A binder for this ATP-dependent zinc protease from Bacteroidota faces a mixed chemical problem. The site is made of strands and loops in which nonpolar side chains lie among lysines, arginines and aspartates, and covering the former means coming close to those charges. Every structure and every effect on binding described here comes from computation, not experiment.

The target sequence is: MAKKREKKVIGTVDTIDFIGLQLDDVPCKIDTGAQTSSLHCSNVRVIEKDGQEFLTFRMLDPSHEQYNKKKFVFDNFTERKIKNSFGSFEYRYVIRTKVRLFGQTLTCEFTLADRERMRYPVLLGKKLLKGRYVVDVSQRNLNAKFKKAT

The starting design, an 80-residue minibinder, is: DEDEDDARELRRIATMEFINQLNRSGDPDDPEAIREAREAYEKAMKKYKKDDSNWPSFDALIDIFLDDDDDDAFRRRHRQ

In silico complex, binder last:
């Protein structure tokens, strides 16, 4: 970690903007139990075309049905082994995309999760939080409030 | 390693510009929306492409983007 400043406070839940996907005010939960952030998705597929692989998916955000109609296509993605809650492992695709949080623009990794009945379409994990934020469990919507004030 | 990450990021940016043009149209089968997306992608490719980089063709991207997730319908613009 090069030069770092005082960490900002972040609460338990908030909204986040995806500059790279052009999605604003996406609900998120801060998940200090997760190493990598995740994005709730549907129709996650890898399609081969002309000898090249493409990752396609749709977002699942119940609060923004118009966002769920958009199809995203990535020609650059990785796979990561994730240990599930049952103690076994599974593979998930990982994208990198630009987000904005507290006026800061960050390029972050998101695993693509097809998780039904999630209340929050985005979980923010420790890799995003480390060195940047202190979590205050008594607070919420601090980024949303920050955006209203600026 | 860092050079590969930079090239990968530039390609991802250009691909997202293409996707954003199509998502903005509301009707990706619209010839005008496809033309605008092609122009945007080709402009980004001319600006950012390095030698022998692995940029996909626009035709490959449009086929993937228009691919139907369901079985009930396919595009029929050209098969009539």
């Amino acid at each position: 970690m090069a030069k770092k400043r005082e960490k900002k406070v972040i609460g338990t839940v908030d909204t986040i903007d995806f500059i790279g996907l052009q999605l604003d005010d996406v609900p998120c939960k801060i998940d200090t139990g997760a190493q990598t952030s995740s994005l709730h998705c549907s129709n996650v597929r890898v399609i081969e075309k002309d000898g090249q692989e493409f990752l396609t998916f749709r977002m699942l955000d119940p609060s923004h049905e118009q966002y769920n109609k958009k199809k995203f296509v990535f020609d650059n993605f990785t796979e990561r082994k994730i240990k599930n809650s049952f103690g076994s492992f599974e593979y998930r695709y990982v994208i990198r995309t630009k987000v904005r949080l507290f006026g800061q623009t960050l390029t972050c990794e998101f695993t693509l999760a097809d998780r039904e009945r999630m209340r929050y379409p985005v979980l923010l994990g420790k890799k995003l939080l480390k060195g940047r934020y202190v979590v205050d469990v008594s607070q919420r919507n601090l980024n949303a409030k920050f955006k209203k004030a600026t | 390693d860092e050079d590969e990450d930079d090239a990968r990021e530039l390609r991802r940016i250009a691909t997202m510009e293409f996707i954003n043009q199509l998502n903005r149209s509301g009707d990706p089968d619209d010839p005008e929306a496809i033309r605008e997306a092609r122009e945007a992608y080709e402009k980004a490719m001319k600006k950012y492409k390095k030698d022998d980089s692995n940029w996909p063709s626009f035709d490959a991207l449009i086929d993937i983007f228009l691919d139907d997730d369901d079985d009930d319908a396919f595009r029929r613009r050209h098969r009539q």

Each variant is compared with its parent, the best design so far. Substitutions are always in the binder.

## Position 64

Binder Ile64, in helix 3, rests against target Ile47, Lys49, Phe54 and Val73, and its backbone hydrogen-bonds to target Lys71. Should I64Q be considered a downgrade?

Yes, it is a predicted downgrade. No reliable pose emerges, but a polar amide probably suits this largely nonpolar patch poorly. Ile64 stays.

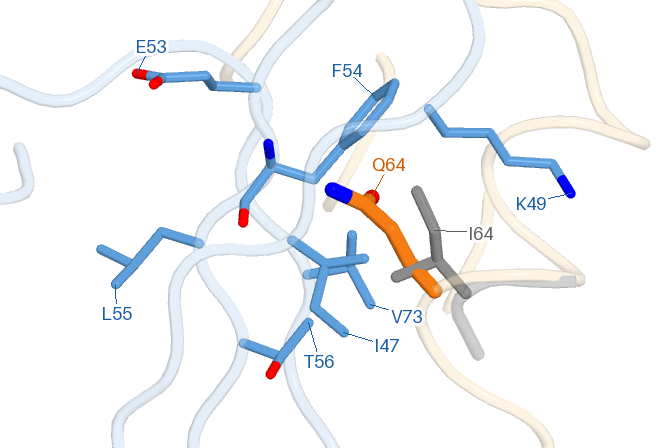
I64Q, laid onto the parent's pose near target Ile47, Phe54 and Val73, with the old side chain gray, the new one orange and target residues blue. Here and below, any dashes link polar atoms that lie close in one sampled model; the text follows the consensus of the predictions, so the two can differ.

## Position 20

Binder Asn20, in helix 1, lies against target Gln22. Were the binder to carry N20H, how would it fare?

It is predicted to be on par with the parent, which is kept. Histidine meets the same glutamine, so one polar side chain seems able to replace another.

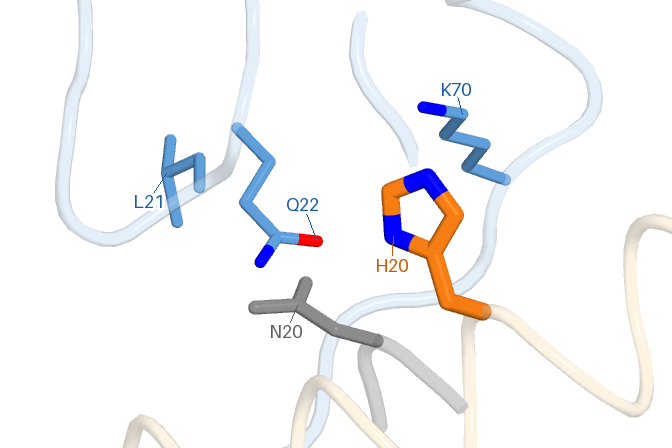
N20H with target Leu21, Gln22 and Lys70.

## Positions 12, 23 and 68

In helix 1, binder Arg12 hydrogen-bonds to the backbone of target Arg96, close to its positive charge, and Asn23 contacts target Lys70. Binder loop residue Asp68 grazes target Arg45. Would R12I, N23G and D68H together make a stronger or weaker binder?

Weaker, by prediction, so none is kept. The pose is uncertain and the blame cannot be divided, though glycine can destabilize a helix.

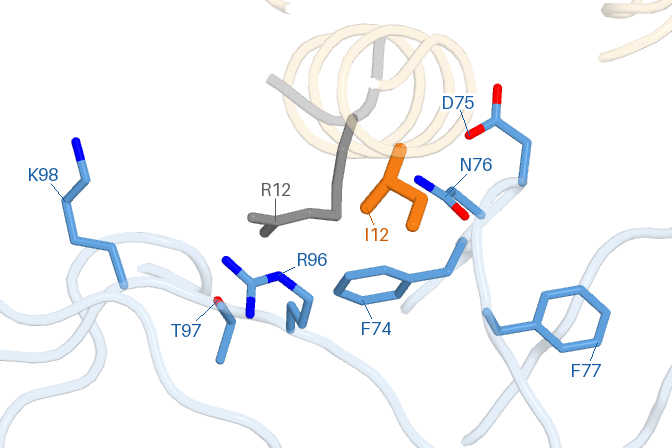
R12I, laid onto the parent's pose, with target Asp75, Asn76 and Arg96.

## Position 11

Binder Arg11, in helix 1, forms a salt bridge with target Asp75. With R11Q, does the binder hold on any differently?

Not really: predicted binding is as before, and Arg11 stays. The salt bridge may be dispensable, although the variant's pose is too uncertain to be sure.

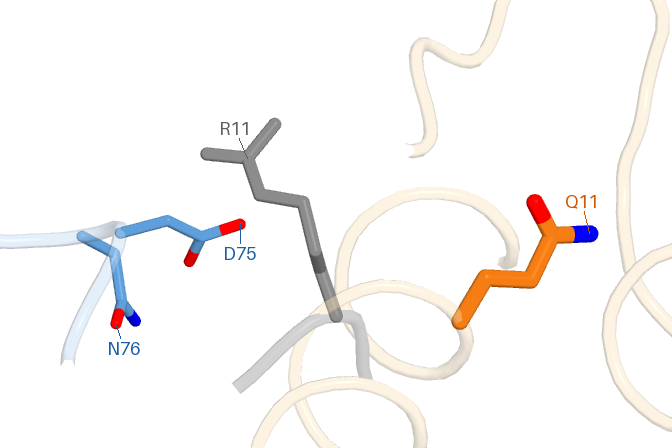
R11Q with target Asp75 and Asn76.

## Position 12

Binder Arg12 reaches the backbone of target Arg96, bringing like charges together. Which direction does binding move with R12S alone?

Upward in the model, and this variant becomes the parent. Ser12 only brushes target Asp75 and Asn76, while binder Arg24 gains a hydrogen bond to target Gln22. Relief from repulsion plausibly outweighs the lost hydrogen bond.

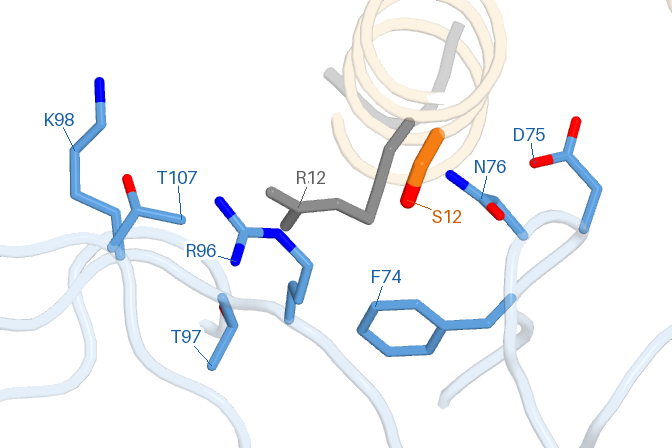
R12S with target Asp75, Asn76 and Arg96.

## Positions 56, 60 and 61

Binder Pro56, in a loop, and Leu61, in helix 3, both contact target Phe54, while binder Ala60 meets target Lys49. What is the likely effect of P56L, A60P and L61S?

A large predicted loss, so all are dropped. No dependable pose is found. Proline may disrupt the helix and serine offers less nonpolar surface, but neither is tested alone.

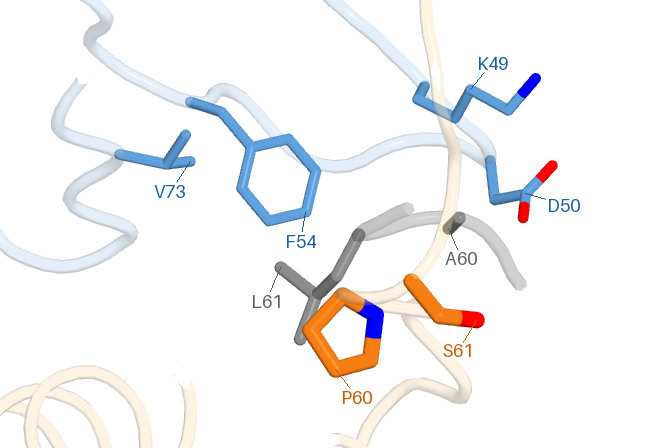
L61S and A60P, laid onto the parent's pose, with target Lys49, Phe54 and Val73.

## Serine at 20

Binder Asn20 now hydrogen-bonds to the backbone of target Gly20 and touches target Gln22. Is N20S a downgrade?

No, it is predicted to be a lateral move, and Asn20 stays. Serine hydrogen-bonds to Gln22, perhaps trading one polar contact for another. Elsewhere, binder Glu9 gains a salt bridge with target Lys98, while binder Met16 leaves target Phe74.

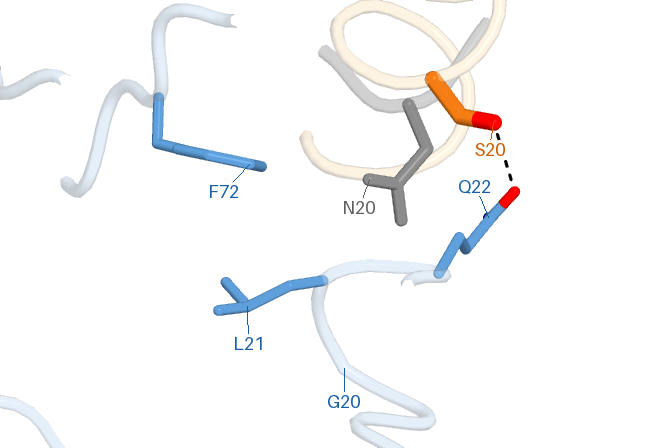
N20S with target Gly20, Leu21 and Gln22.

## Positions 19 and 54

Binder Ile19, in helix 1, sits against target Phe72 and Val73, and binder loop residue Asn54 skims target Gln52. How would a binder carrying I19E and N54M fare?

Far worse than the parent, the model predicts, and both are discarded. The pose is unresolved. A charge against nonpolar residues is a plausible cause, though N54M may contribute.

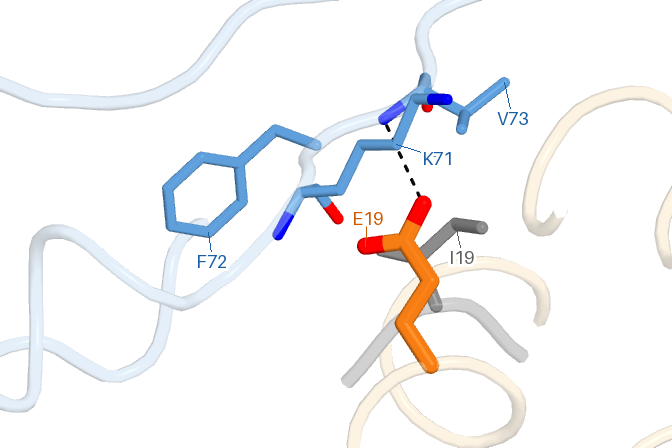
I19E with target Lys71, Phe72 and Val73.

## Positions 56 and 65

Binder Pro56 contacts target Phe54. Binder Phe65, in helix 3, leans on target Lys71 and hydrogen-bonds to it through the backbone. Would P56L with F65H bind more strongly or more weakly?

Much more weakly, by prediction, so the parent stands. With no trustworthy pose, lost loop rigidity and a more polar ring both remain possible explanations.

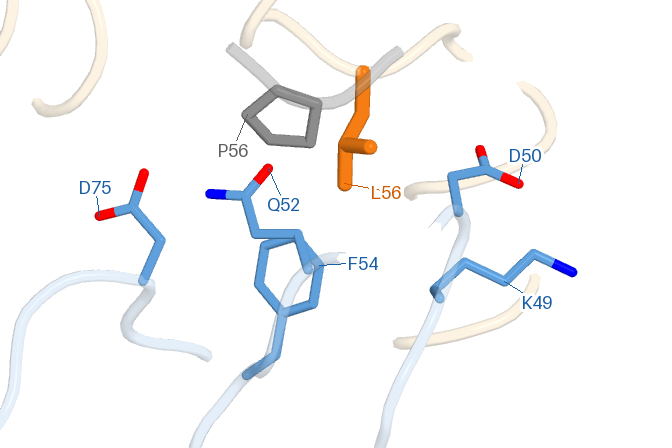
P56L with target Gln52 and Phe54.

## Positions 20, 65 and 67

Binder Asn20 meets target Gly20 and Gln22, while binder Phe65 and loop residue Asp67 make backbone hydrogen bonds to target Lys71. Do N20V, F65Q and D67W change the binder's hold?

Yes, it is predicted to lose much of its hold, and none is retained. No pose is convincing. This second loss involving Phe65 hints that its ring matters, without isolating it.

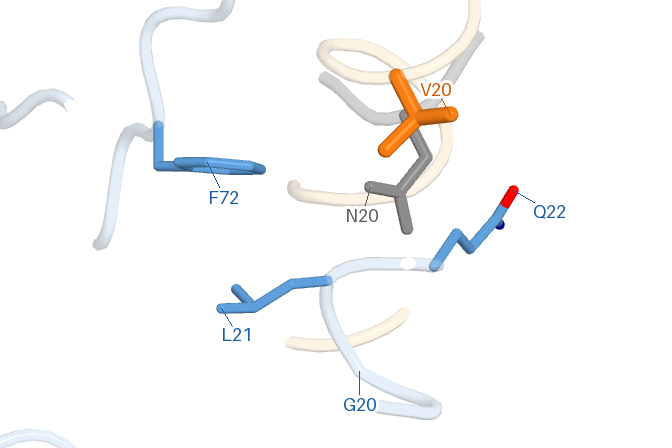
N20V with target Gly20, Gln22 and Phe72.

## Positions 9, 11 and 15

Along helix 1, binder Glu9 grazes target Asn76, Arg11 forms a salt bridge with target Asp75, and Thr15 hydrogen-bonds to that aspartate. Which way does binding move with E9R, R11M and T15D?

Downward in the model, so the parent is unchanged. The pose shifts and Met11 hardly reaches Asp75. Binder Arg9 lands near target Arg96 and binder Asp15 near target Asp75, suggesting repulsion at both places.

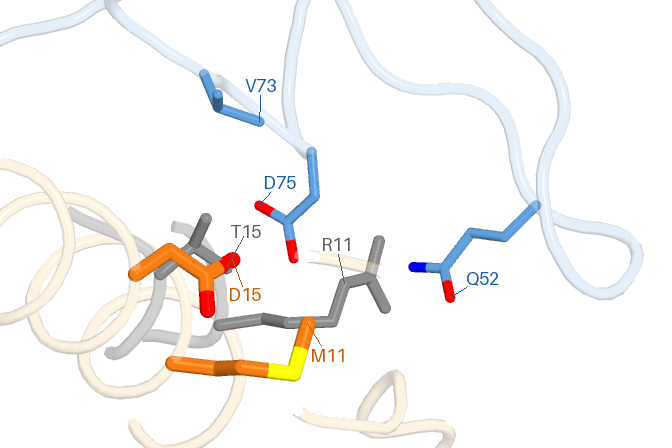
R11M and T15D with target Val73 and Asp75.

## Position 8

Binder Arg8, in helix 1, lies against target Asn76. What is the likely effect of R8N?

No real change is predicted, and Arg8 stays. Asparagine makes no lasting contact with the target, so the original contact probably contributes little.

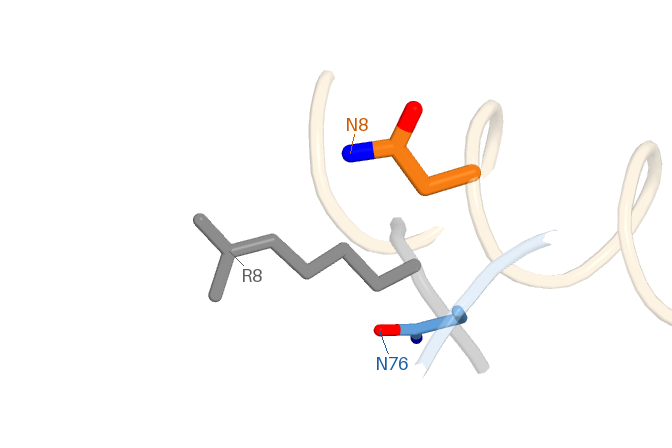
R8N with target Asn76.

## Positions 23 and 64

Binder Asn23 touches target Lys70 and hydrogen-bonds to the backbone of target Lys71. Binder Ile64 covers target Lys49, Phe54 and Val73. Should N23L with I64V be considered a downgrade?

No, it is a predicted upgrade and becomes the parent. In a shifted pose, Leu23 meets target Val73, while Val64 keeps the isoleucine's contacts and also reaches target Ile47. Binder Glu17 gains a hydrogen bond to the backbone of target Lys98, but binder Arg11 loses its salt bridge and Ile19 leaves Val73. Better nonpolar fit may explain the gain, which belongs to the pair.

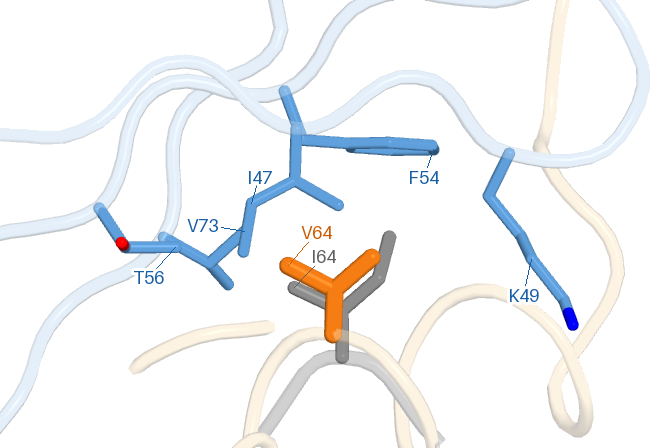
I64V with target Ile47, Lys49, Phe54 and Val73.

## Isoleucine at 20

In the new pose, binder Asn20 contacts target Leu21, Phe72 and Val73 and hydrogen-bonds to the Val73 backbone. How would the binder fare with N20I?

Far worse, by prediction, so Asn20 remains. Isoleucine keeps only the Phe72 contact, and binder Met16 loses target Phe74. Since histidine and serine are tolerated in earlier parents, the position probably needs a side chain that can hydrogen-bond.

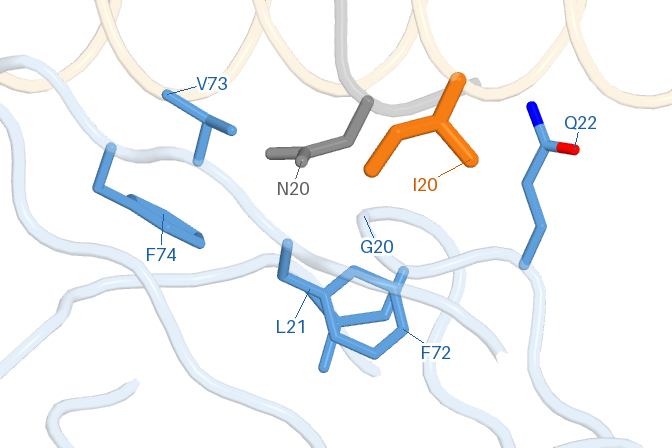
N20I with target Leu21, Phe72 and Val73.

## Positions 9, 16 and 26

In helix 1, binder Glu9 now forms a salt bridge with target Arg96, and Met16 rests on target Phe74 and Asp75. Binder loop residue Gly26 has no persistent target contact. Would E9L, M16N and G26Y give a stronger or weaker binder?

Stronger, the model predicts, and all are carried forward. Leu9 lies against target Arg96, and Asn16 keeps Phe74 while hydrogen-bonding to the Asp75 backbone. Tyr26 stays clear of the target. Binder Arg24 moves its hydrogen bond from the backbone of target Leu21 to that of Lys71. Added backbone bonding may help, but no substitution can be credited alone.

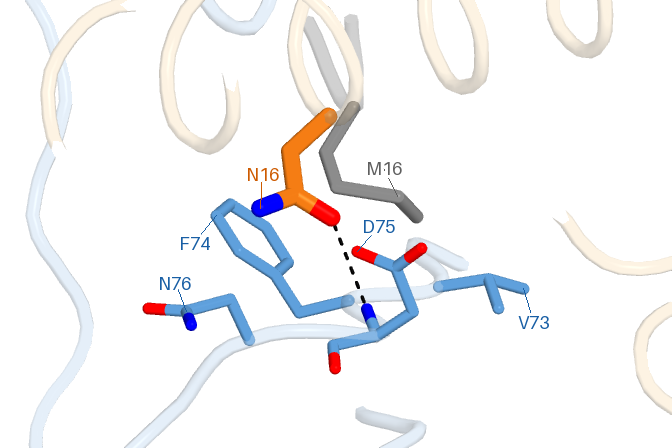
M16N with target Phe74, Asp75 and Asn76.

## Position 68

Binder Asp68 makes only glancing contact with target Arg45. Does D68Y change how the binder holds on?

Yes, its predicted hold weakens, and Asp68 stays. Tyr68 makes a backbone hydrogen bond to Arg45, so the contacts do not explain the loss. Removing a negative charge near a basic patch might.

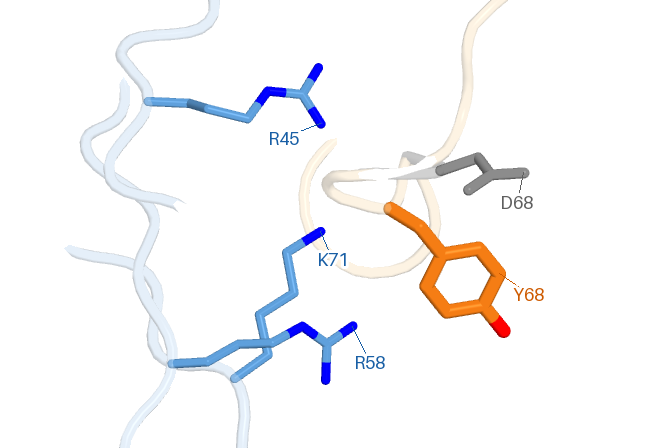
D68Y with target Arg45, Arg58 and Lys71.

## What does this target want from a binder?

The best design carries E9L, R12S, M16N, N23L, G26Y and I64V, and is predicted to bind far better than the start, with a confidently modelled interface.

Its sequence is: DEDEDDARLLRSIATNEFINQLLRSYDPDDPEAIREAREAYEKAMKKYKKDDSNWPSFDALIDVFLDDDDDDAFRRRHRQ

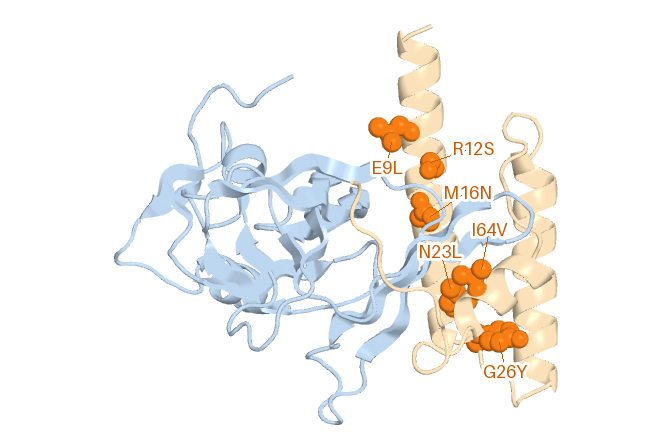
The final complex, with the target pale blue, the binder pale orange and side chains that differ from the start as orange spheres.

The predictions favor nonpolar cover for target Ile47, Phe54 and Val73, supplied by binder Val64, Pro56, Leu61, Phe65 and Leu23. Along helix 1, they favor polar side chains that reach the target's backbone: binder Asn16, Glu17, Asn20 and Arg24. Of these, position 20 has the most direct support. Near target Arg96, a small, neutral serine at binder position 12 does better than arginine, and leucine is accommodated at 9.

Acidic binder residues complement the target's basic patch, with Asp63 pairing with Lys49, Asp67 with Arg45, and Asp69 with Arg58 and Lys71. Neighboring binder Asp68 is also worth keeping, whereas the arginines at 8 and 11 appear replaceable.

The predictions argue against glutamine at binder position 64, isoleucine at 20 and positive charge near target Arg96. More tentatively, because these come only in combinations, they disfavor negative charge at 15 or 19, proline within helix 3, and replacing Pro56 or Phe65.